User: The target is a DUF2958 domain-containing protein from Caulobacteraceae.

Target sequence: MSLRFTVRQLARLHKNWAAMEAARETGGAFDPEPVVKVFTPDAGATWLIAAACPEGRLAFGVADLGQGFVEVGDVDLHELAAVRGRLGLPVEIDRWFRADRSLWTYQRQGAATGRLIT

Starting minibinder sequence: QKRVHRRFLRSFTIEVAKRILEKAERLGKEPKELVDEVVAEVYRERLKLVESEREKRDLEGFAKRLAKGMKENVKDSEELREVYEELKRQLQ

This is the structural model for those sequences.
Amino acid sequence: MSLRFTVRQLARLHKNWAAMEAARETGGAFDPEPVVKVFTPDAGATWLIAAACPEGRLAFGVADLGQGFVEVGDVDLHELAAVRGRLGLPVEIDRWFRADRSLWTYQRQGAATGRLIT
Amino acid sequence: QKRVHRRFLRSFTIEVAKRILEKAERLGKEPKELVDEVVAEVYRERLKLVESEREKRDLEGFAKRLAKGMKENVKDSEELREVYEELKRQLQ
Repeated sequence: MSLRFTVRQLARLHKNWAAMEAARETGGAFDPEPVVKVFTPDAGATWLIAAACPEGRLAFGVADLGQGFVEVGDVDLHELAAVRGRLGLPVEIDRWFRADRSLWTYQRQGAATGRLIT
Repeated sequence: QKRVHRRFLRSFTIEVAKRILEKAERLGKEPKELVDEVVAEVYRERLKLVESEREKRDLEGFAKRLAKGMKENVKDSEELREVYEELKRQLQ
């Protein structure tokens, strides 16, 4: 069970996606709290997903791939579901994750330290 | 009181790898021979740190996946040591 978001998580992700599209049309800001944390249990990668398209493939968030960079950008959920670490384990959803910062605050703090701190 | 979940599964993986490496050296066994017993040992200890039924189900599922992954993807102690050292560097 790799990337099965709950109904509540999906509702928030879809709402944020609509907000993101609206902001892009107006040139406005888009900086929500991330909704879901996904991570590799057998590697050093972590993603905080803030928005996802209702079609279920495109998403947007901040990622730390374990290479010292913390970046905001698009995430392909099909590709994310296929990520495997050194032991062949799929990614996991952190079911207790609750954001305490906005998306871009996570990114700024992560860039300063080289690690996404959640 | 401890916020255990954020890095809990990574530390589980690290602890299992550590114990397998120590036992393999001591007993002259291959890691594959030790995976199931060591995963079970760590699982039982970590179950004491988990309160909710959802957390317990998640931990059980993870332990099974870890055991399968180690048996399928780790050939010898040298390879497992490389994984262990890499995960240690990543642990928060």

Reply: None of these binders has been made or tested, so every structure and outcome here is a prediction.

User: What does H5→T do to the binder?

Reply: It gives a far better predicted binder and becomes the baseline. In the binder's N-terminal loop, histidine rests against target D94 and W96, whereas threonine keeps only W96. Binder R3 now reaches target W96 too, and binder R6 gains a backbone hydrogen bond to target D94, though binder E82 loses its salt bridge to target R86. The smaller side chain may let its neighbors settle closer.

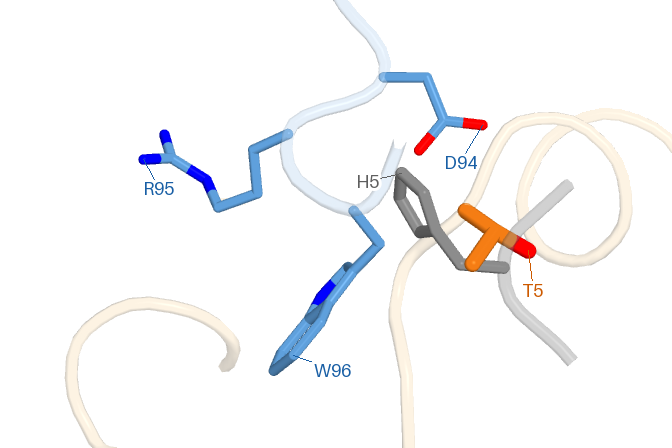
H5→T beside target D94, R95 and W96, with the old side chain gray, the new one orange and target residues blue. Only one of the repeated predictions is pictured each time, with dashes for its possible hydrogen bonds; the description keeps to bonds found in a majority of the models.

User: What about R6→E/R65→K?

Reply: This pair is predicted to be helpful and is carried forward. On helix 1, R6 puts a positive charge near target K37. Glutamate makes a salt bridge there and stays against target F39, although it loses a hydrogen bond to target T46 and sits near the acidic D94. On helix 3, lysine preserves arginine's contacts with target P90 and E92. The charge reversal seems the likelier cause, but it is not isolated.

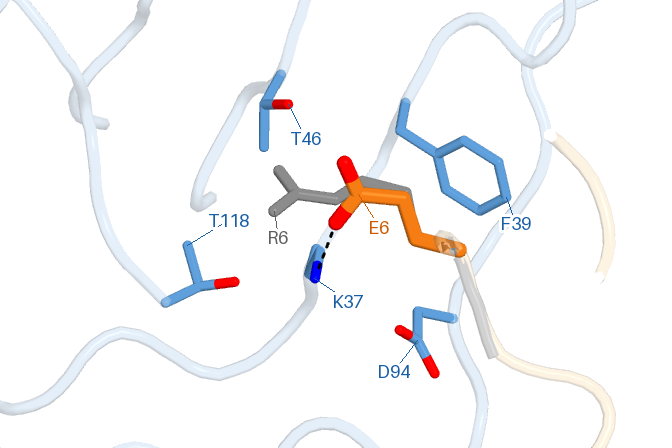
R6→E among target K37, F39, T46 and D94.

User: How does R3→I/V4→A/T5→S/R54→L compare?

Reply: It is predicted to bind worse than the baseline. Binder R3 and T5 both lean on target W96, which isoleucine and serine only graze. A4 gains contact with target R95, while L54 on helix 3 removes a like-charge pairing with that arginine but hardly reaches it. Thinner coverage of the tryptophan may explain the loss.

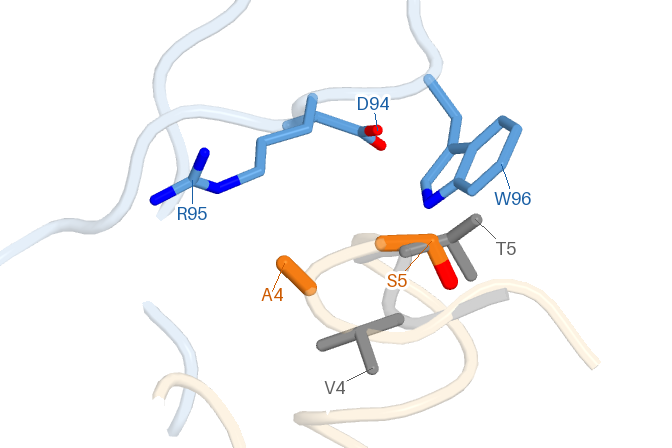
T5→S and V4→A near target D94, R95 and W96.

User: And E6→W/E55→F/V83→W/Q90→S?

Reply: The set is computed to be strongly unfavorable. W6 cannot form the salt bridge to target K37, and F55 on helix 3 touches target W96 without glutamate's hydrogen bond. On helix 4, S90 loses the bond to the target's G44 backbone, while W83 gains one to its D42 backbone. The added aromatic surface apparently fails to make up for the lost polar contacts.

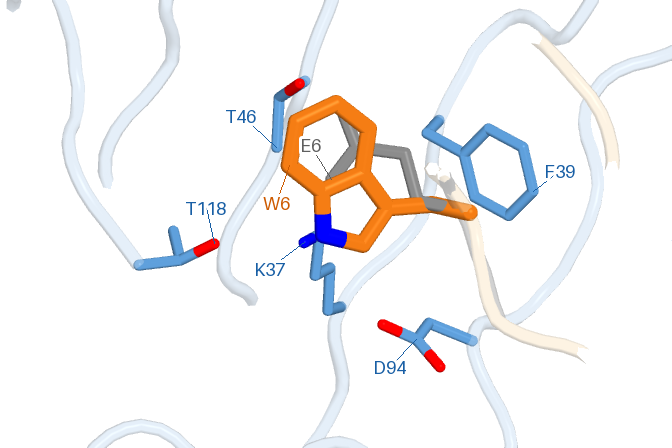
E6→W with target K37, F39, T46 and D94.

User: What happens with R3→L/G69→V/N73→T/L87→D?

Reply: This mutant is a poorer predicted binder. L3 still meets target W96. On helix 3, V69 adds contact with target G88 and L89, and T73 bonds to the backbone of target L87. However, the binder's own L87, on helix 4, lies against target D42 and A43, and aspartate mostly gives that up. An acid beside target D42 may be unwelcome, and binder Q90 also loses its hydrogen bond.

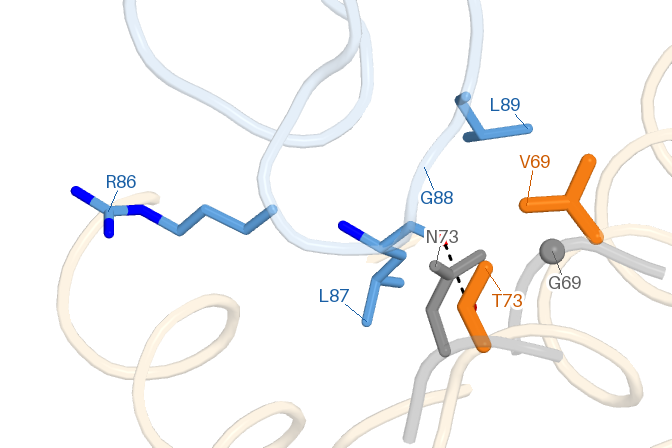
N73→T and G69→V along the target loop from R86 to L89.

User: Does F12→M/K65→R change anything?

Reply: It is predicted to be harmless but no better, so the baseline stays. Neither residue at binder position 12 makes a lasting target contact. Arginine at 65 does what lysine does, lying against target P90 and pairing with E92, which suggests that either positive side chain serves.

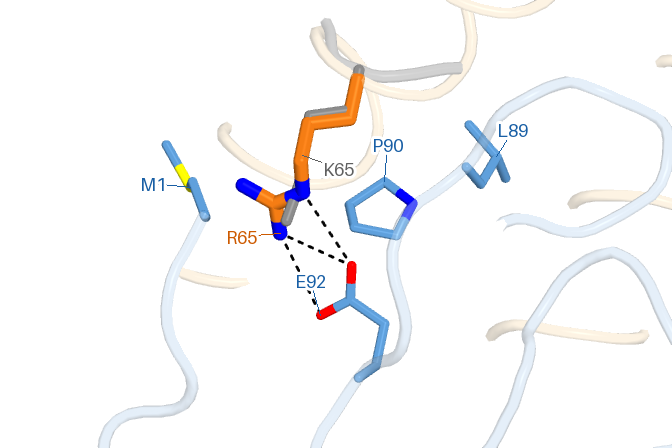
K65→R beside target L89, P90 and E92.

User: What about E6→D/R10→N/R54→P/K65→D?

Reply: These mutations are predicted to destabilize the complex greatly. R10 on helix 1 hydrogen-bonds to the target backbone at T40, A43 and A45, a network that the shorter asparagine loses. D65 faces target E92 with a like charge in place of a salt bridge, and proline may disturb helix 3. D6 still pairs with target K37. Several of these changes could share the blame.

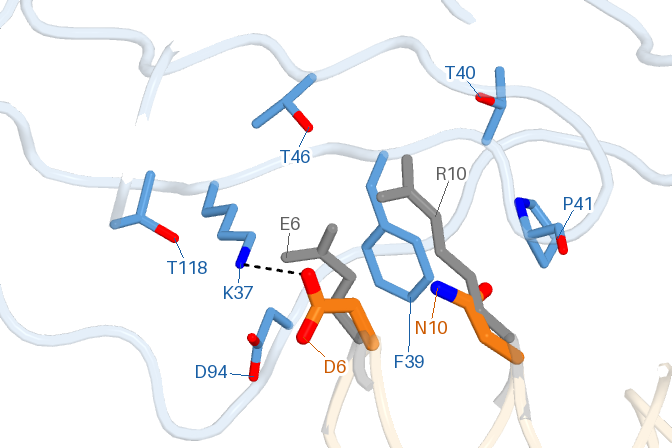
E6→D and R10→N near target K37, F39, T40 and P41.

User: How does R10→W/R54→Y fare?

Reply: It is a much poorer predicted binder. Tryptophan keeps a bond to the target's T40 backbone and contact with P41, but loses the bonds to A43 and A45. Its ring NH probably cannot replace arginine's spread of hydrogen-bond donors. Y54 leaves target R95 and finds no stable partner.

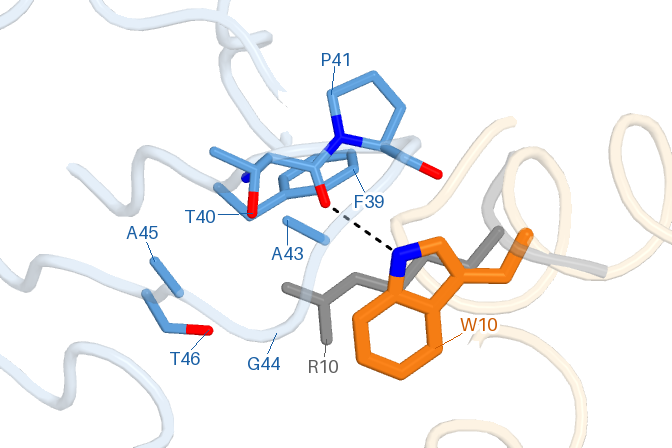
R10→W with target F39, T40, P41, A43 and A45.

User: And R3→E/R10→W/D58→K/L66→H?

Reply: This one is predicted to bind far worse. W10 again lacks much of arginine's network. On helix 3, D58→K gives up the salt bridge to target R95 and turns to target E92 and the I93 backbone. E3 retains target W96, and H66 sets a more polar ring against target L89. The new contacts do not appear to cover the losses.

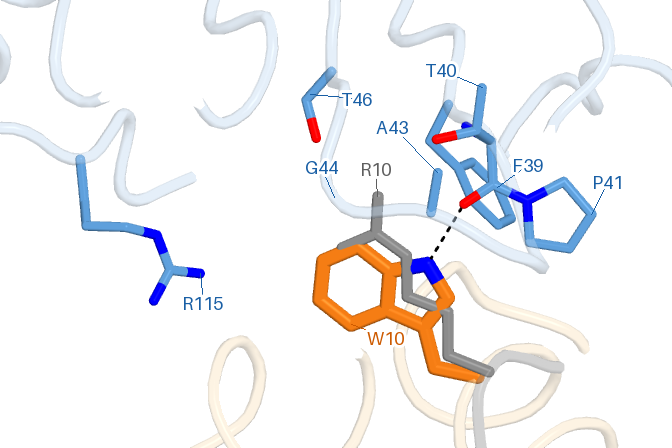
R10→W beside target F39, T40, P41 and G44.

User: What does K65→I/L66→N/G69→L/N73→T do?

Reply: This reworking of helix 3 is computed to be unfavorable. I65 loses both the contact with target P90 and the salt bridge to E92, and N66 puts a polar amide against target L89. L69 gains target G88 and L89, and T73 bonds to the target's L87 backbone, but these gains seem to matter less.

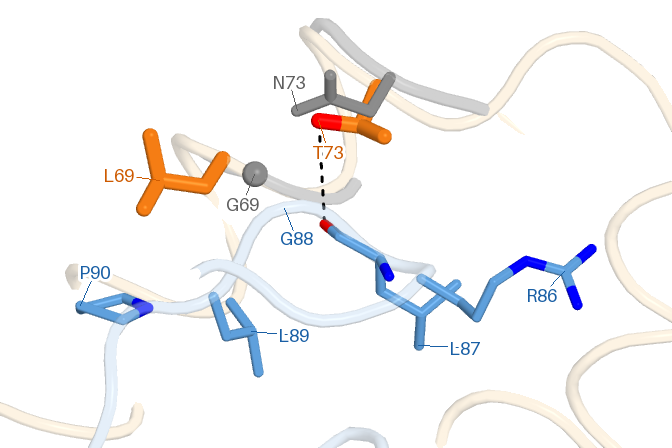
N73→T and G69→L near target L87, G88 and L89.

User: What about V4→I/T5→H/K65→R/E79→F?

Reply: The combination is predicted to be harmful. I4 gains a backbone hydrogen bond to target W96, F79 on helix 4 meets target R86, and R65 keeps lysine's contacts. Histidine, though, loses threonine's contact with target W96. That fits the first mutant's preference for threonine, although the other mutations may contribute.

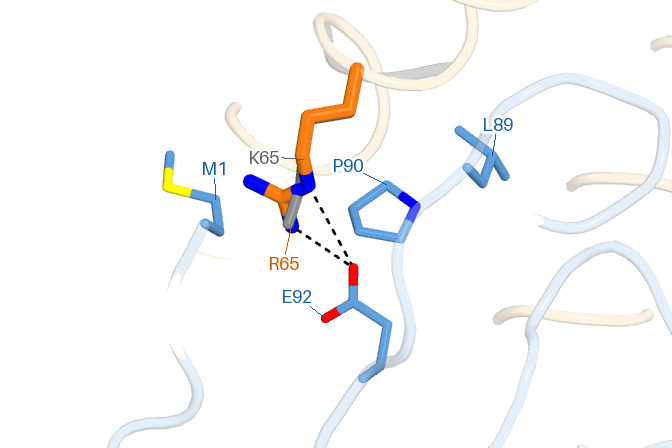
K65→R with target L89, P90 and E92.

User: How about R3→T/T13→I/E55→L/N73→T?

Reply: It is predicted to destabilize the complex severely. T3 moves from target W96 to D94, and L55 loses the hydrogen bond and most contact with target W96. Binder E6 and L9 also lose contacts. I13 on helix 1 adds target P41 and L89, and T73 bonds to the target's L87 backbone, but releasing the tryptophan may outweigh both.

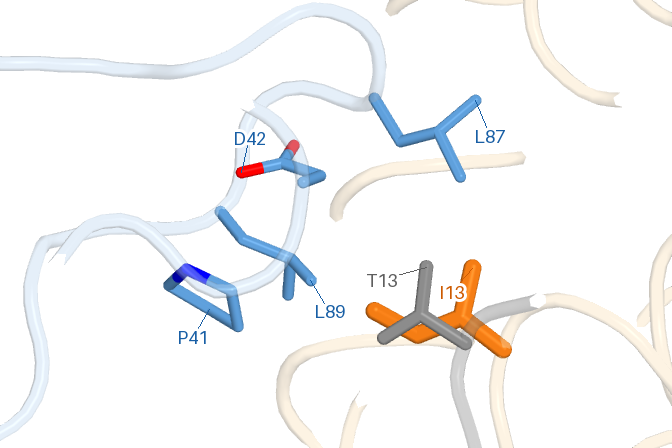
T13→I among target P41, D42, L87 and L89.

User: What does E55→I do alone?

Reply: By itself it makes a far poorer predicted binder. Glutamate lies against target W96 and hydrogen-bonds to it, plausibly through the indole NH. Isoleucine has no side-chain acceptor and only brushes that residue. Position 55 therefore seems to need a hydrogen-bond acceptor, even though its partner is aromatic.

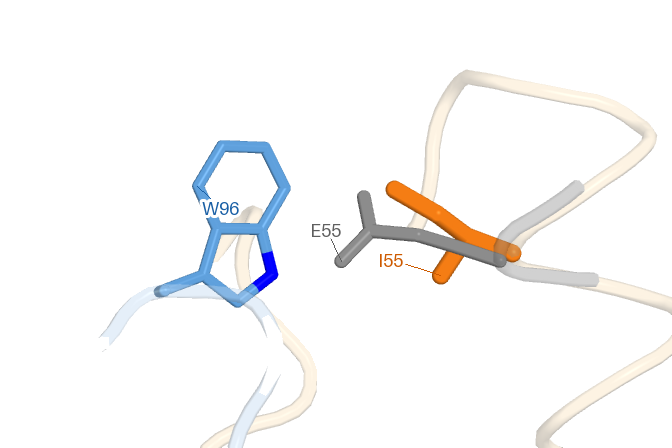
E55→I beside target W96.

User: And L9→N/E55→R?

Reply: The pair is computed to be highly unfavorable. R55 touches target W96 without the hydrogen bond, as expected of a donor replacing an acceptor. On helix 1, N9 trades leucine's nonpolar contact with target F39 for a hydrogen bond to target E92, which loses its salt bridge to binder K65. Binder T5 also slips off target W96.

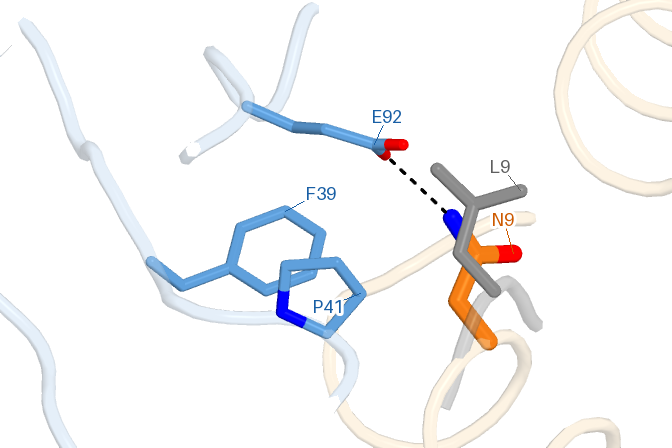
L9→N near target F39, P41 and E92.

User: What happens with I14→A/E55→D/K65→R/Q90→A?

Reply: This mutant is predicted to bind better and becomes the baseline. D55 keeps the hydrogen bond to target W96 and adds a salt bridge to target R95. A90 exchanges glutamine's bond to target G44 for a backbone bond to target R115, while binder E86 leaves target R86 for A43 and G44. R65 keeps the same partners, and position 14 has no persistent target contact. The new salt bridge is a plausible contributor, but no mutation can be credited alone.

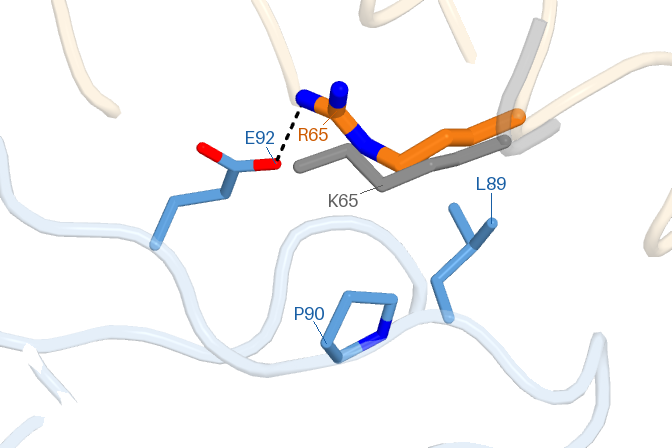
K65→R next to target L89, P90 and E92.

User: How does N73→S/Q92→I compare?

Reply: It is computed to be neutral, and the baseline stands. S73 still touches target L87 but loses the hydrogen bond to its backbone. At the binder's C-terminus, I92 loses a backbone bond to target R115. Neither bond appears essential.

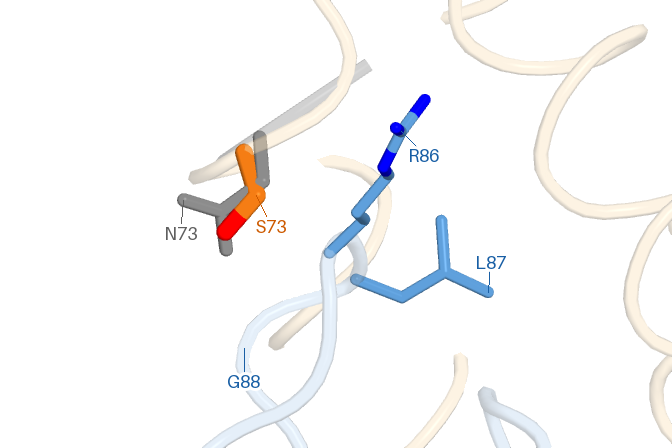
N73→S with target R86, L87 and G88.

User: What about L87→W in the binder?

Reply: It is predicted to bind worse. Tryptophan meets target D42 and A43 just as leucine does, so the local contacts do not explain the result. Elsewhere, binder R10 and T13 lose hydrogen bonds to target T46 and P41, respectively, and binder E86 replaces E82 as the partner of target R86. The larger ring may shift how the helices sit.

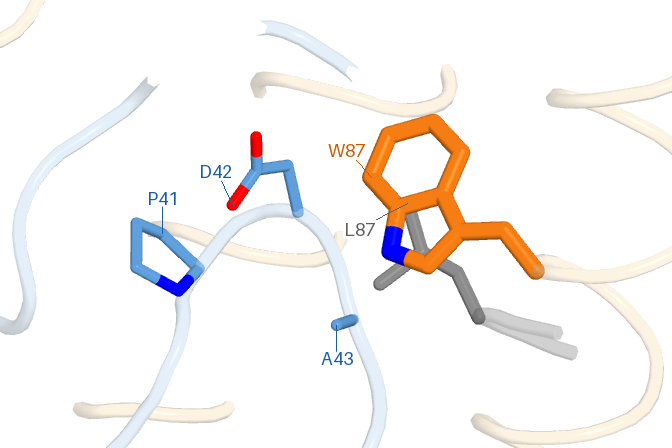
Binder L87→W beside target P41, D42 and A43.

User: Which design ranks best overall, and what does this target want from a binder?

Reply: The best carries H5→T/R6→E/I14→A/E55→D/Q90→A, with position 65 back at its original arginine. It is a far better predicted binder than the start.

Its sequence: QKRVTERFLRSFTAEVAKRILEKAERLGKEPKELVDEVVAEVYRERLKLVESERDKRDLEGFAKRLAKGMKENVKDSEELREVYEELKRALQ

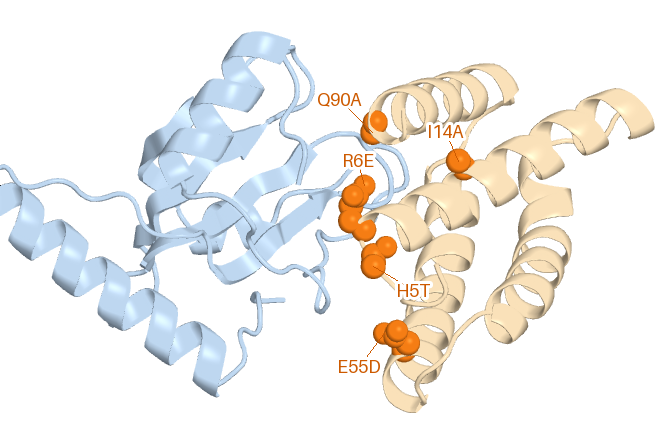
The final complex, with the target pale blue, the binder pale orange and side chains that differ from the start as orange spheres.

The predictions most clearly favor an acidic hydrogen-bond acceptor at binder position 55 for target W96, threonine over histidine at 5, and leucine over tryptophan at 87. Combined mutants also point to arginine at 10 for the target backbone from T40 to A45, and to matched charges: glutamate at 6 for target K37, aspartate at 58 for target R95, and arginine or lysine at 65 for target E92. Binder L9 supplies nonpolar contact with target F39, as do binder F62 and M70 with the target's P41, L89 and L87, although those two positions are never varied.

The predictions disfavor hydrophobic or positive residues at binder position 55 and, less directly, replacing R10, putting aspartate at 65 or 87, or uncovering target W96. Extra bulk generally does not repay a lost polar anchor.